Researcher: The target is glutaredoxin: MDFPPNQGLDQEEVTEQVEETIADNDVVLFMKGTELMPQCGYSRRALGLISEHREDFETVDVLESLDEYRVALNEHSGWETIPQTYVDGEFVGGSDILAELEERGELAETLNSA

The starting antibody Fv is: VH: QVQLVQSGAEVKKPGASVKVSCKASGFTSNLYYIHWVRQAPGQRLEWMGWIFWLNGWTIYDAKFQGRVTITRDTSASTAYMELSSLRSEDTAVYYCARESIYTFKFGVWGQGTLVTVSS VL: DIVMTQSPDSLAVSLGERATINCKSSQSLLYEDYNKNLLAWYQQKPGQPPKLLIYWADTRESGVPDRFSGSGSGTDFTLTISSLQAEDVAVYYCKQSYNLATFGGGTKVEIK

Predicted structure:
Amino acid sequence: MDFPPNQGLDQEEVTEQVEETIADNDVVLFMKGTELMPQCGYSRRALGLISEHREDFETVDVLESLDEYRVALNEHSGWETIPQTYVDGEFVGGSDILAELEERGELAETLNSA
Amino acid sequence: QVQLVQSGAEVKKPGASVKVSCKASGFTSNLYYIHWVRQAPGQRLEWMGWIFWLNGWTIYDAKFQGRVTITRDTSASTAYMELSSLRSEDTAVYYCARESIYTFKFGVWGQGTLVTVSS
Amino acid sequence: DIVMTQSPDSLAVSLGERATINCKSSQSLLYEDYNKNLLAWYQQKPGQPPKLLIYWADTRESGVPDRFSGSGSGTDFTLTISSLQAEDVAVYYCKQSYNLATFGGGTKVEIK
């Protein structure tokens, strides 16, 4: 029995994906849009700042399951806001925190602290 | 004093390319984007693409993908926009503009560069 | 893509009177996570680049006279010039920055 392609993930799938992605990757950015087409200035800022200091990192586009990602990410960070950055399994911050770290000259160290 | 100063007007034939420069001065941070926006006579402003000054990351509007190339030379504090395969409808004033990563506003604009494409 | 529609296309207003310009977007420009409307207003005089007036829908740029104000949220936005001056004759553009950048078609403001 063929079903149409899944347009988004259910809550259980998103919760599992978030947990696995955070655990399996050194640096993860949950963002609106993709690396090739980031949406809005806040996700674009986070992506651009991380890209300066890391050539490889994981990005997750949350738009097709936004509500589910907000719930799952809140369980890890205490926040539902997008974007969110994780380093070595730990929440680092949203877009404003990355910009603050860059201005203080601390972002490179933070992203490579593993 | 923060400003963007662009290269002078150009006259081109169809099929040629044009490269417009945009020199930045007075900026104390490299945490900004340079956007390129054009305006044909009597028409609205049309966004073409941007470059992130920090690392050279670019995104282009789909209309210009494949014809536009945005670059920067950090040692000269200059951004460039090159548009290839010019047509008469590419006649426009081309602007560069700076976007801050904090407010997403285009707060500083170059003076504009007229590019005329005529047979 | 986000479509930006301005109205009216042109507007004639007597000196000292109120000018009102409307801008609509095809989708919400409210970035709910930060509670910011990613909408800006620009003024352009003949032969000049655009000049920023308002960002975040309602925040006046430094140096812009307080007769300029912005309002609205989501998909509907308004630029108001409370008492039109001779130097306010220009074309006014809204711009969204929610996804890349898109300008409205412009509103030409003239002295009646």
């Amino acid at each position: 029995m063929d079903f149409p392609p899944n347009q988004g993930l259910d809550q259980e799938e998103v919760t599992e994906q978030v947990e696995e992605t955070i655990a399996d990757n050194d640096v993860v950015l949950f963002m609106k849009g993709t690396e090739l087409m980031p949406q809005c200035g806040y996700s674009r800022r986070a992506l651009g700042l991380i890209s300066e200091h890391r050539e490889d990192f994981e990005t997750v586009d949350v738009l097709e399951s936004l509500d589910e990602y907000r719930v799952a990410l809140n369980e890890h960070s205490g926040w539902e806001t997008i974007p969110q950055t994780y380093v070595d399994g730990e929440f680092v911050g949203g877009s404003d925190i990355l910009a603050e770290l860059e201005e203080r000259g601390e972002l490179a160290e933070t992203l490579n602290s593993a | 004093q923060v400003q963007l100063v662009q290269s002078g007007a150009e006259v081109k034939k169809p099929g040629a390319s044009v490269k417009v420069s945009c020199k930045a001065s007075g900026f104390t941070s490299n945490l900004y984007y340079i956007h390129w926006v054009r305006q044909a006579p009597g028409q609205r402003l049309e966004w073409m693409g941007w470059i992130f000054w920090l690392n050279g990351w670019t995104i282009y509007d789909a209309k210009f993908q494949g014809r536009v190339t945005i670059t920067r030379d950090t040692s000269a504090s200059t951004a460039y926009m090159e548009l290839s395969s010019l047509r008469s409808e590419d006649t426009a004033v081309y602007y560069c503009a700076r976007e801050s990563i904090y407010t997403f506003k285009f707060g500083v604009w170059g003076q504009g560069t007229l590019v005329t494409v005529s047979s | 893509d986000i479509v930006m529609t301005q109205s009216p296309d042109s507007l004639a207003v007597s000196l000292g009177e109120r000018a009102t310009i409307n801008c609509k977007s095809s989708q919400s420009l409210l970035y709910e996570d930060y509670n910011k409307n990613l909408l800006a207003w620009y003024q352009q005089k003949p032969g000049q680049p655009p000049k920023l007036l308002i960002y975040w829908a309602d925040t006046r740029e430094s140096g812009v006279p307080d007769r300029f104000s912005g309002s609205g949220s989501g998909t509907d936005f308004t630029l108001t010039i409370s008492s039109l001056q001779a130097e306010d004759v220009a074309v006014y553009y809204c711009k969204q920055s929610y996804n890349l950048a898109t300008f409205g078609g412009g509103t030409k403001v003239e002295i009646k």

Modeller: Every structure and every effect on binding here is predicted by computation, not measured.

Researcher: Numbering runs sequentially along each chain, with H: for heavy, L: for light and no prefix for the target. The first design swaps L:leucine 38 to lysine and L:serine 97 to tyrosine. Both old residues graze Cys40; the leucine also brushes Tyr42, and the serine Gly41. In which direction does this push binding?

Modeller: Steeply downward, by prediction. No reliable binding pose emerges, perhaps because a new charge and a bulky ring are hard to accommodate so close to the target. The starting design remains the reference.

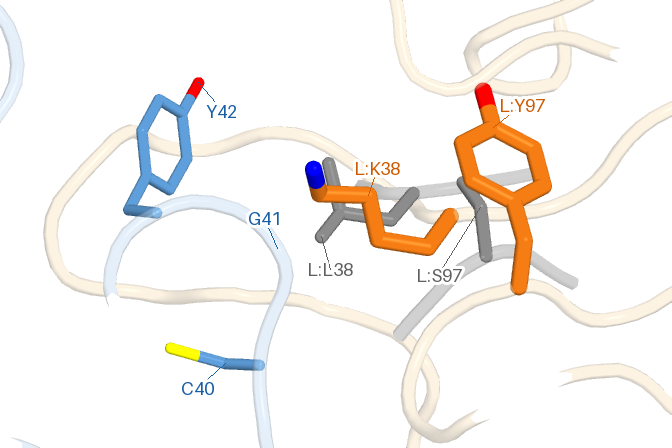
L:leucine 38 to lysine and L:serine 97 to tyrosine near Cys40, Gly41 and Tyr42, with old side chains gray, new ones orange and target residues blue. In every panel, a dashed line is a polar contact in that particular model; the description keeps to bonds found in a majority of the models.

Researcher: Next come H:tyrosine 33 to phenylalanine and L:aspartate 33 to leucine. The tyrosine rests against Arg44. The aspartate forms salt bridges with Lys32 and Arg70, touches Thr81 and hydrogen-bonds to the Ile82 backbone. What affinity change is expected?

Modeller: An increase, making this the reference. H:Phe33 still meets Arg44, so the hydroxyl looks dispensable, while L:Leu33 keeps only Thr81. The heavy chain gains packing at Met37 and Glu52 but loses hydrogen bonds to Arg45 and Gly48. These contacts don't clearly explain the gain.

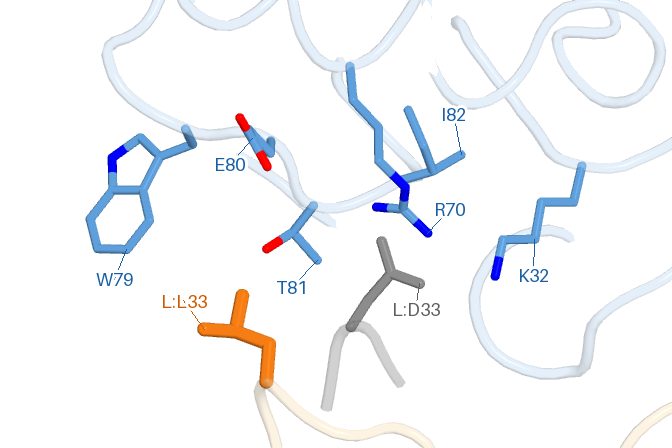
L:aspartate 33 to leucine, with Lys32, Arg70, Thr81 and Ile82.

Researcher: H:Tyr102 lies against Leu49 and Ala99, its backbone hydrogen-bonded to Arg45, and H:Phe104 covers Gly41 and Tyr42. With H:tyrosine 102 to phenylalanine and H:phenylalanine 104 to asparagine, would binding suffer?

Modeller: Yes, predicted binding suffers badly, so neither is kept. The antibody has no dependable placement. A small polar amide may be a poor substitute for the ring over Gly41, though this pair cannot separate the two effects.

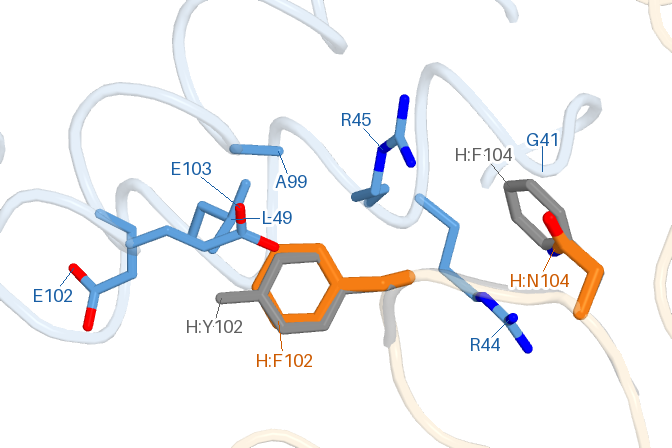
H:tyrosine 102 to phenylalanine and H:phenylalanine 104 to asparagine, overlaid on the earlier pose near Gly41, Arg45 and Leu49.

Researcher: Take L:tyrosine 31 to histidine and L:leucine 33 to tryptophan. Both old residues touch Thr81, and the tyrosine also meets Cys40 and Tyr42 and hydrogen-bonds to the Ile82 backbone. Is this tighter or looser than the reference?

Modeller: Far looser, as modelled, and the reference stands. The pose is too uncertain to read. Histidine may fall short of the tyrosine's contacts, or tryptophan may crowd the loop.

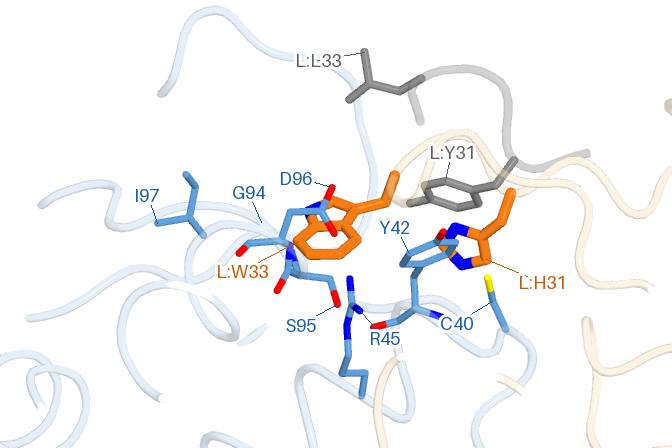
L:tyrosine 31 to histidine and L:leucine 33 to tryptophan, overlaid on the earlier pose near Cys40, Tyr42 and Asp96.

Researcher: Suppose someone swaps H:phenylalanine 104 to tyrosine, over Gly41 and Tyr42, and L:tyrosine 98 to arginine. L:Tyr98 contacts Cys40 and shares a backbone hydrogen bond with Gly41. Is that an upgrade?

Modeller: No, a large predicted downgrade, so both are dropped. No convincing complex forms. The added hydroxyl may lack room, or arginine may be unwelcome near the positive Lys32.

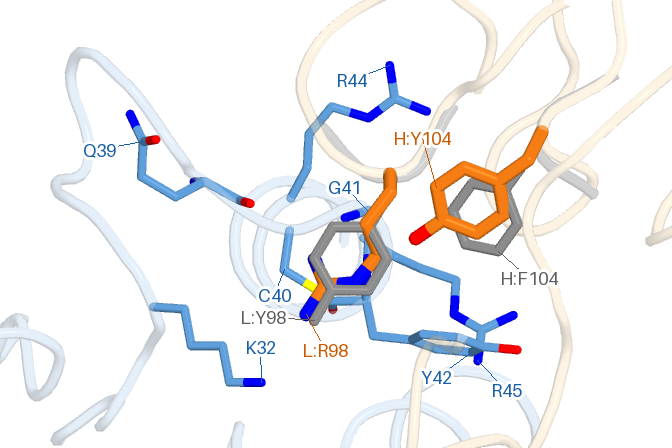
H:phenylalanine 104 to tyrosine and L:tyrosine 98 to arginine, overlaid on the earlier pose near Lys32, Cys40, Gly41 and Tyr42.

Researcher: L:Tyr34 leans on Tyr42 and Asp96. Which way does L:tyrosine 34 to asparagine move binding?

Modeller: Upward in the prediction, and this becomes the reference. L:Asn34 hydrogen-bonds to Tyr42 and H:Phe104 now reaches Arg45, although L:Tyr31 lets go of Cys40 and Ile82. A compact amide probably suits these polar neighbours better than a large ring.

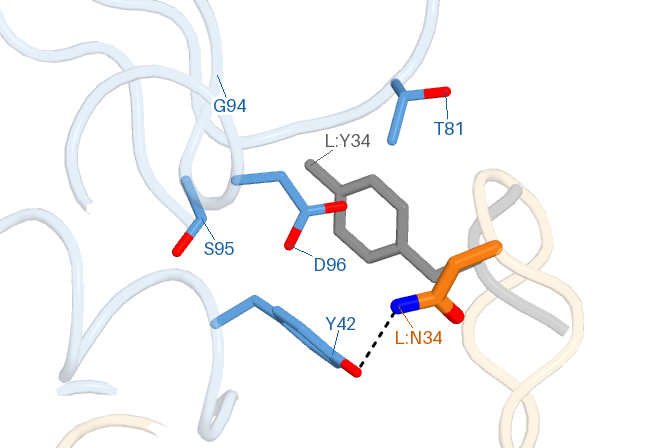
L:tyrosine 34 to asparagine, with Tyr42 and Asp96.

Researcher: H:Phe104 now spans Gly41, Tyr42 and Arg45, while L:Tyr98 touches Cys40 and hydrogen-bonds to Lys32 and Gly41. What is expected of affinity with H:phenylalanine 104 to leucine and L:tyrosine 98 to asparagine?

Modeller: A large decrease, leaving the reference unchanged. H:Leu104 reaches the same three residues, but L:Asn98 retains only the backbone bond to Gly41. Other light-chain hydrogen bonds, to Tyr42 and Gln39, disappear. Losing either flat ring could loosen the fit.

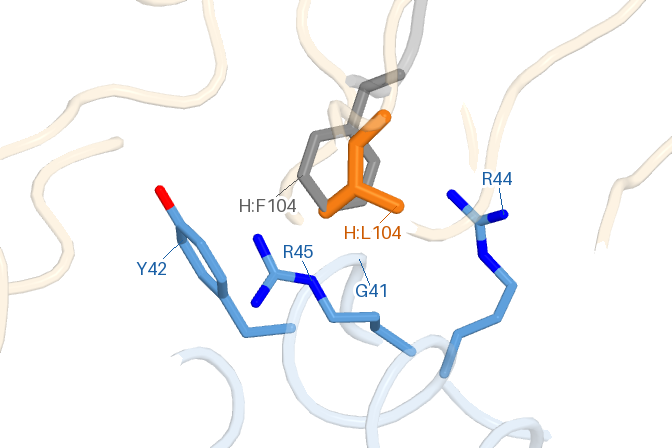
H:phenylalanine 104 to leucine, with Gly41, Tyr42 and Arg45.

Researcher: H:Ile59 touches Met37, and H:Ile101 lies along Arg45, Gly48 and Leu49. Would H:isoleucine 59 to alanine with H:isoleucine 101 to proline hurt binding?

Modeller: Yes, severely in the model, so the isoleucines stay. H:Ala59 makes no lasting contact, and H:Pro101 has just a backbone hydrogen bond to Arg45, while H:Tyr102 loses its own. Reduced hydrophobic packing is the likely cost.

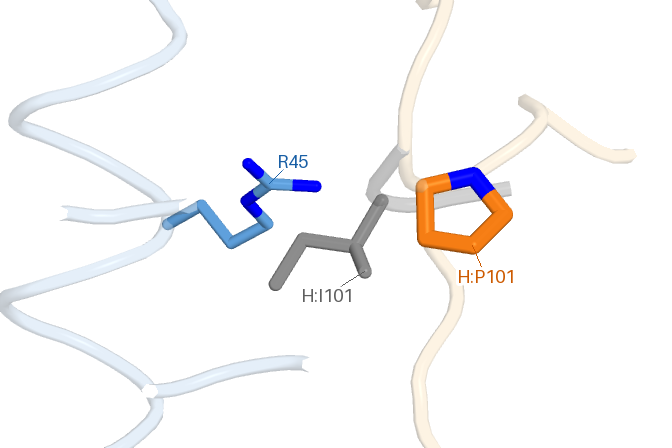
H:isoleucine 101 to proline beside Arg45, with the old binder overlaid on the new pose.

Researcher: H:Phe33 sits against Arg44, and L:Leu33 against Trp79 and Thr81. Do H:phenylalanine 33 to leucine and L:leucine 33 to tyrosine give a tighter or looser binder?

Modeller: A much looser one is predicted, and neither carries forward. Without a trustworthy pose, I can only suggest that Arg44 needs the ring or that tyrosine is too bulky beside Thr81.

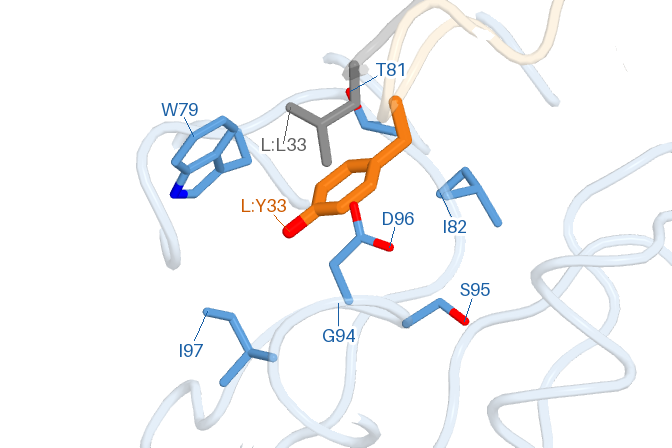
L:leucine 33 to tyrosine, overlaid on the earlier pose near Trp79 and Thr81.

Researcher: Consider H:phenylalanine 104 to aspartate and L:asparagine 99 to proline. The ring covers Gly41, Tyr42 and Arg45, and the asparagine touches and hydrogen-bonds to Gln39. Would that be an upgrade?

Modeller: No, a major computed downgrade, and the reference holds. H:Asp104 only skims Arg45, L:Pro99 hardly reaches Pro38 and Gln39, and L:Tyr98 loses its bond to Gly41. Charge apparently cannot replace the packing, and proline may distort the neighbouring backbone.

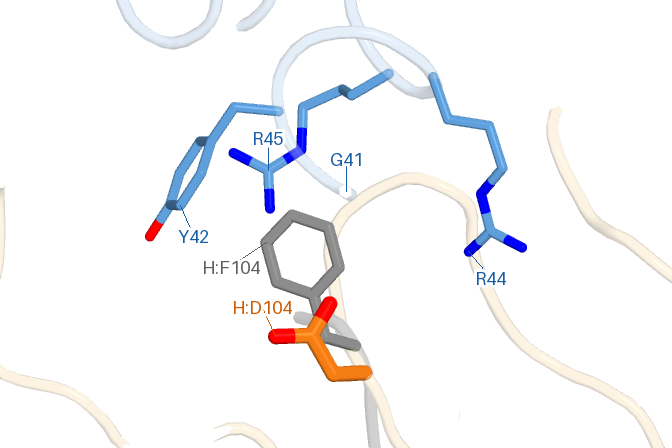
H:phenylalanine 104 to aspartate, with Gly41, Tyr42, Arg44 and Arg45.

Researcher: Where does H:phenylalanine 33 to valine, alone at the Arg44 contact, push binding?

Modeller: Far downward, by prediction, so phenylalanine stays. The antibody finds no settled position. Short, branched valine probably cannot supply the broad face that an aromatic ring offers arginine.

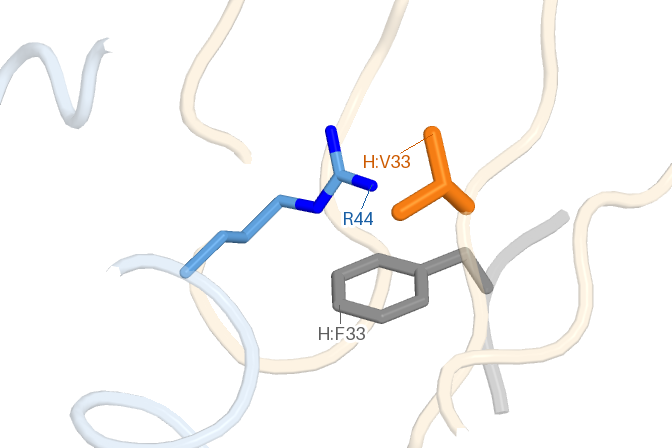
H:phenylalanine 33 to valine, with Arg44.

Researcher: H:Thr103 has no persistent target contact, and L:Leu33 touches Trp79 and Thr81. How should affinity change with H:threonine 103 to aspartate and L:leucine 33 to aspartate?

Modeller: An increase is expected, and both enter the reference. The restored L:Asp33 touches Thr81 without regaining its salt bridges, and H:Asp103 has no stable partner. L:Tyr31 loses Thr81, and L:Tyr98 its bond to Lys32. The contacts leave this gain unexplained.

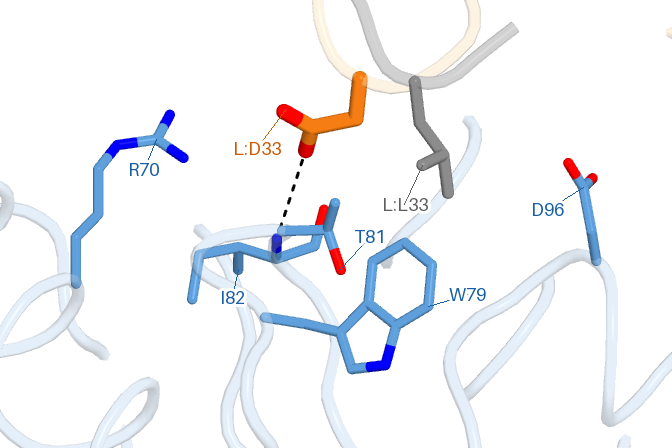
L:leucine 33 to aspartate, with Arg70, Trp79 and Thr81.

Researcher: Now pair H:tyrosine 102 to phenylalanine with L:leucine 38 to asparagine. The tyrosine meets Ala99 and Glu103, with its backbone bonded to Arg45, and the leucine rests on Tyr42. Tighter or looser?

Modeller: Tighter, as modelled, so this becomes the reference. H:Phe102 keeps those contacts and adds Leu49 and Glu102. L:Asn38 only brushes Tyr42, which L:Trp56 now contacts. Shedding the hydroxyl may let the ring settle between the helices, though either swap could be responsible. It also suggests that H:Asn104 was the trouble in the earlier pairing with H:Phe102.

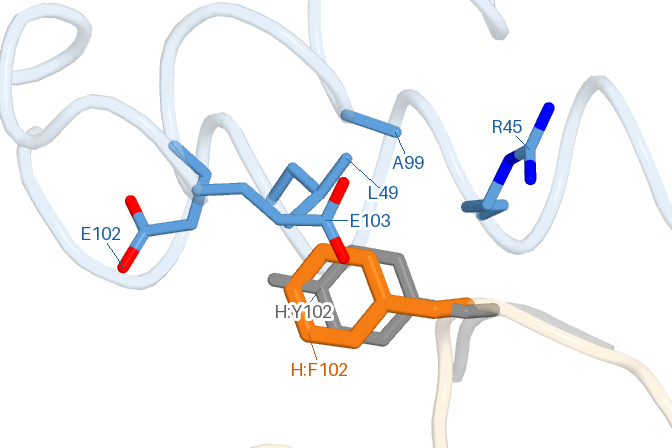
H:tyrosine 102 to phenylalanine, with Arg45, Leu49, Ala99, Glu102 and Glu103.

Researcher: Suppose H:phenylalanine 104 to aspartate comes with L:asparagine 99 to valine. The ring still covers Gly41, Tyr42 and Arg45, and the asparagine touches Gln39. Is that a step up?

Modeller: No, a long step down in predicted binding, and neither is kept. L:Val99 contacts Met37 and Gln39, but H:Asp104 merely grazes Gly41 and Arg44. H:Phe102 loses both glutamates, and L:Asn34 loses a hydrogen bond it has to Asp96 in the reference. The missing ring is again the likeliest cause.

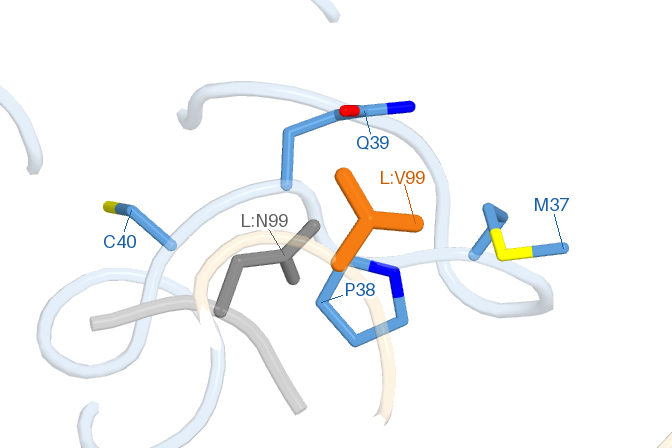
L:asparagine 99 to valine, with Met37 and Gln39.

Researcher: Which design is best overall?

Modeller: The one carrying H:Phe33, H:Phe102, H:Asp103, L:Asn34 and L:Asn38, with L:Asp33 restored. It is predicted to bind far better than the start, with a confidently modelled interface. Its sequence is: VH: QVQLVQSGAEVKKPGASVKVSCKASGFTSNLYFIHWVRQAPGQRLEWMGWIFWLNGWTIYDAKFQGRVTITRDTSASTAYMELSSLRSEDTAVYYCARESIFDFKFGVWGQGTLVTVSS VL: DIVMTQSPDSLAVSLGERATINCKSSQSLLYEDNNKNNLAWYQQKPGQPPKLLIYWADTRESGVPDRFSGSGSGTDFTLTISSLQAEDVAVYYCKQSYNLATFGGGTKVEIK

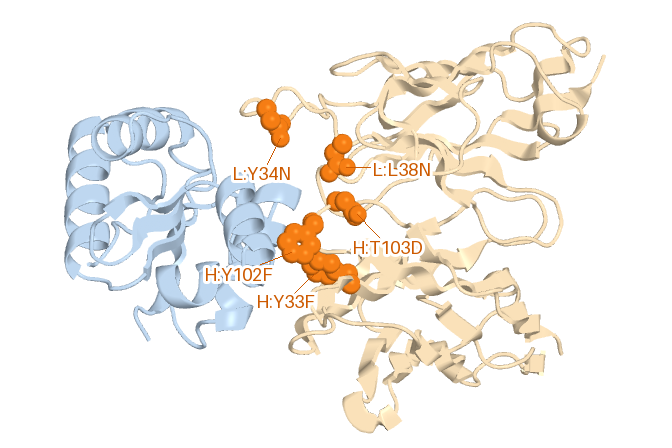
The whole final complex, with the target pale blue, the binder pale orange and side chains that differ from the start as orange spheres.

Researcher: What does this target want from a binder?

Modeller: The predictions favor aromatic and hydrophobic cover along the helix from Gly41 to Glu52. H:Phe33, H:Trp50 and H:Trp57 surround Arg44, which forms a salt bridge with H:Glu99. H:Phe104 covers Gly41, Tyr42 and Arg45, H:Ile101 lies over Gly48 and Leu49, and H:Phe102 reaches across to the helix bearing Ala99. At the adjoining loop, H:Ile59 meets Met37 and L:Tyr98 meets Cys40. Around Tyr42 and Asp96, they favor the rings of L:Tyr31 and L:Trp56 alongside a small hydrogen-bonding residue, L:Asn34.

They argue against removing the ring at H:33, where valine alone is very costly. Every design that replaces H:Phe104 or L:Tyr98, puts a large aromatic at L:33 or introduces proline into either chain's third binding loop also fares much worse. Those swaps always come in pairs, so individual blame is uncertain, but the predictions favor avoiding them.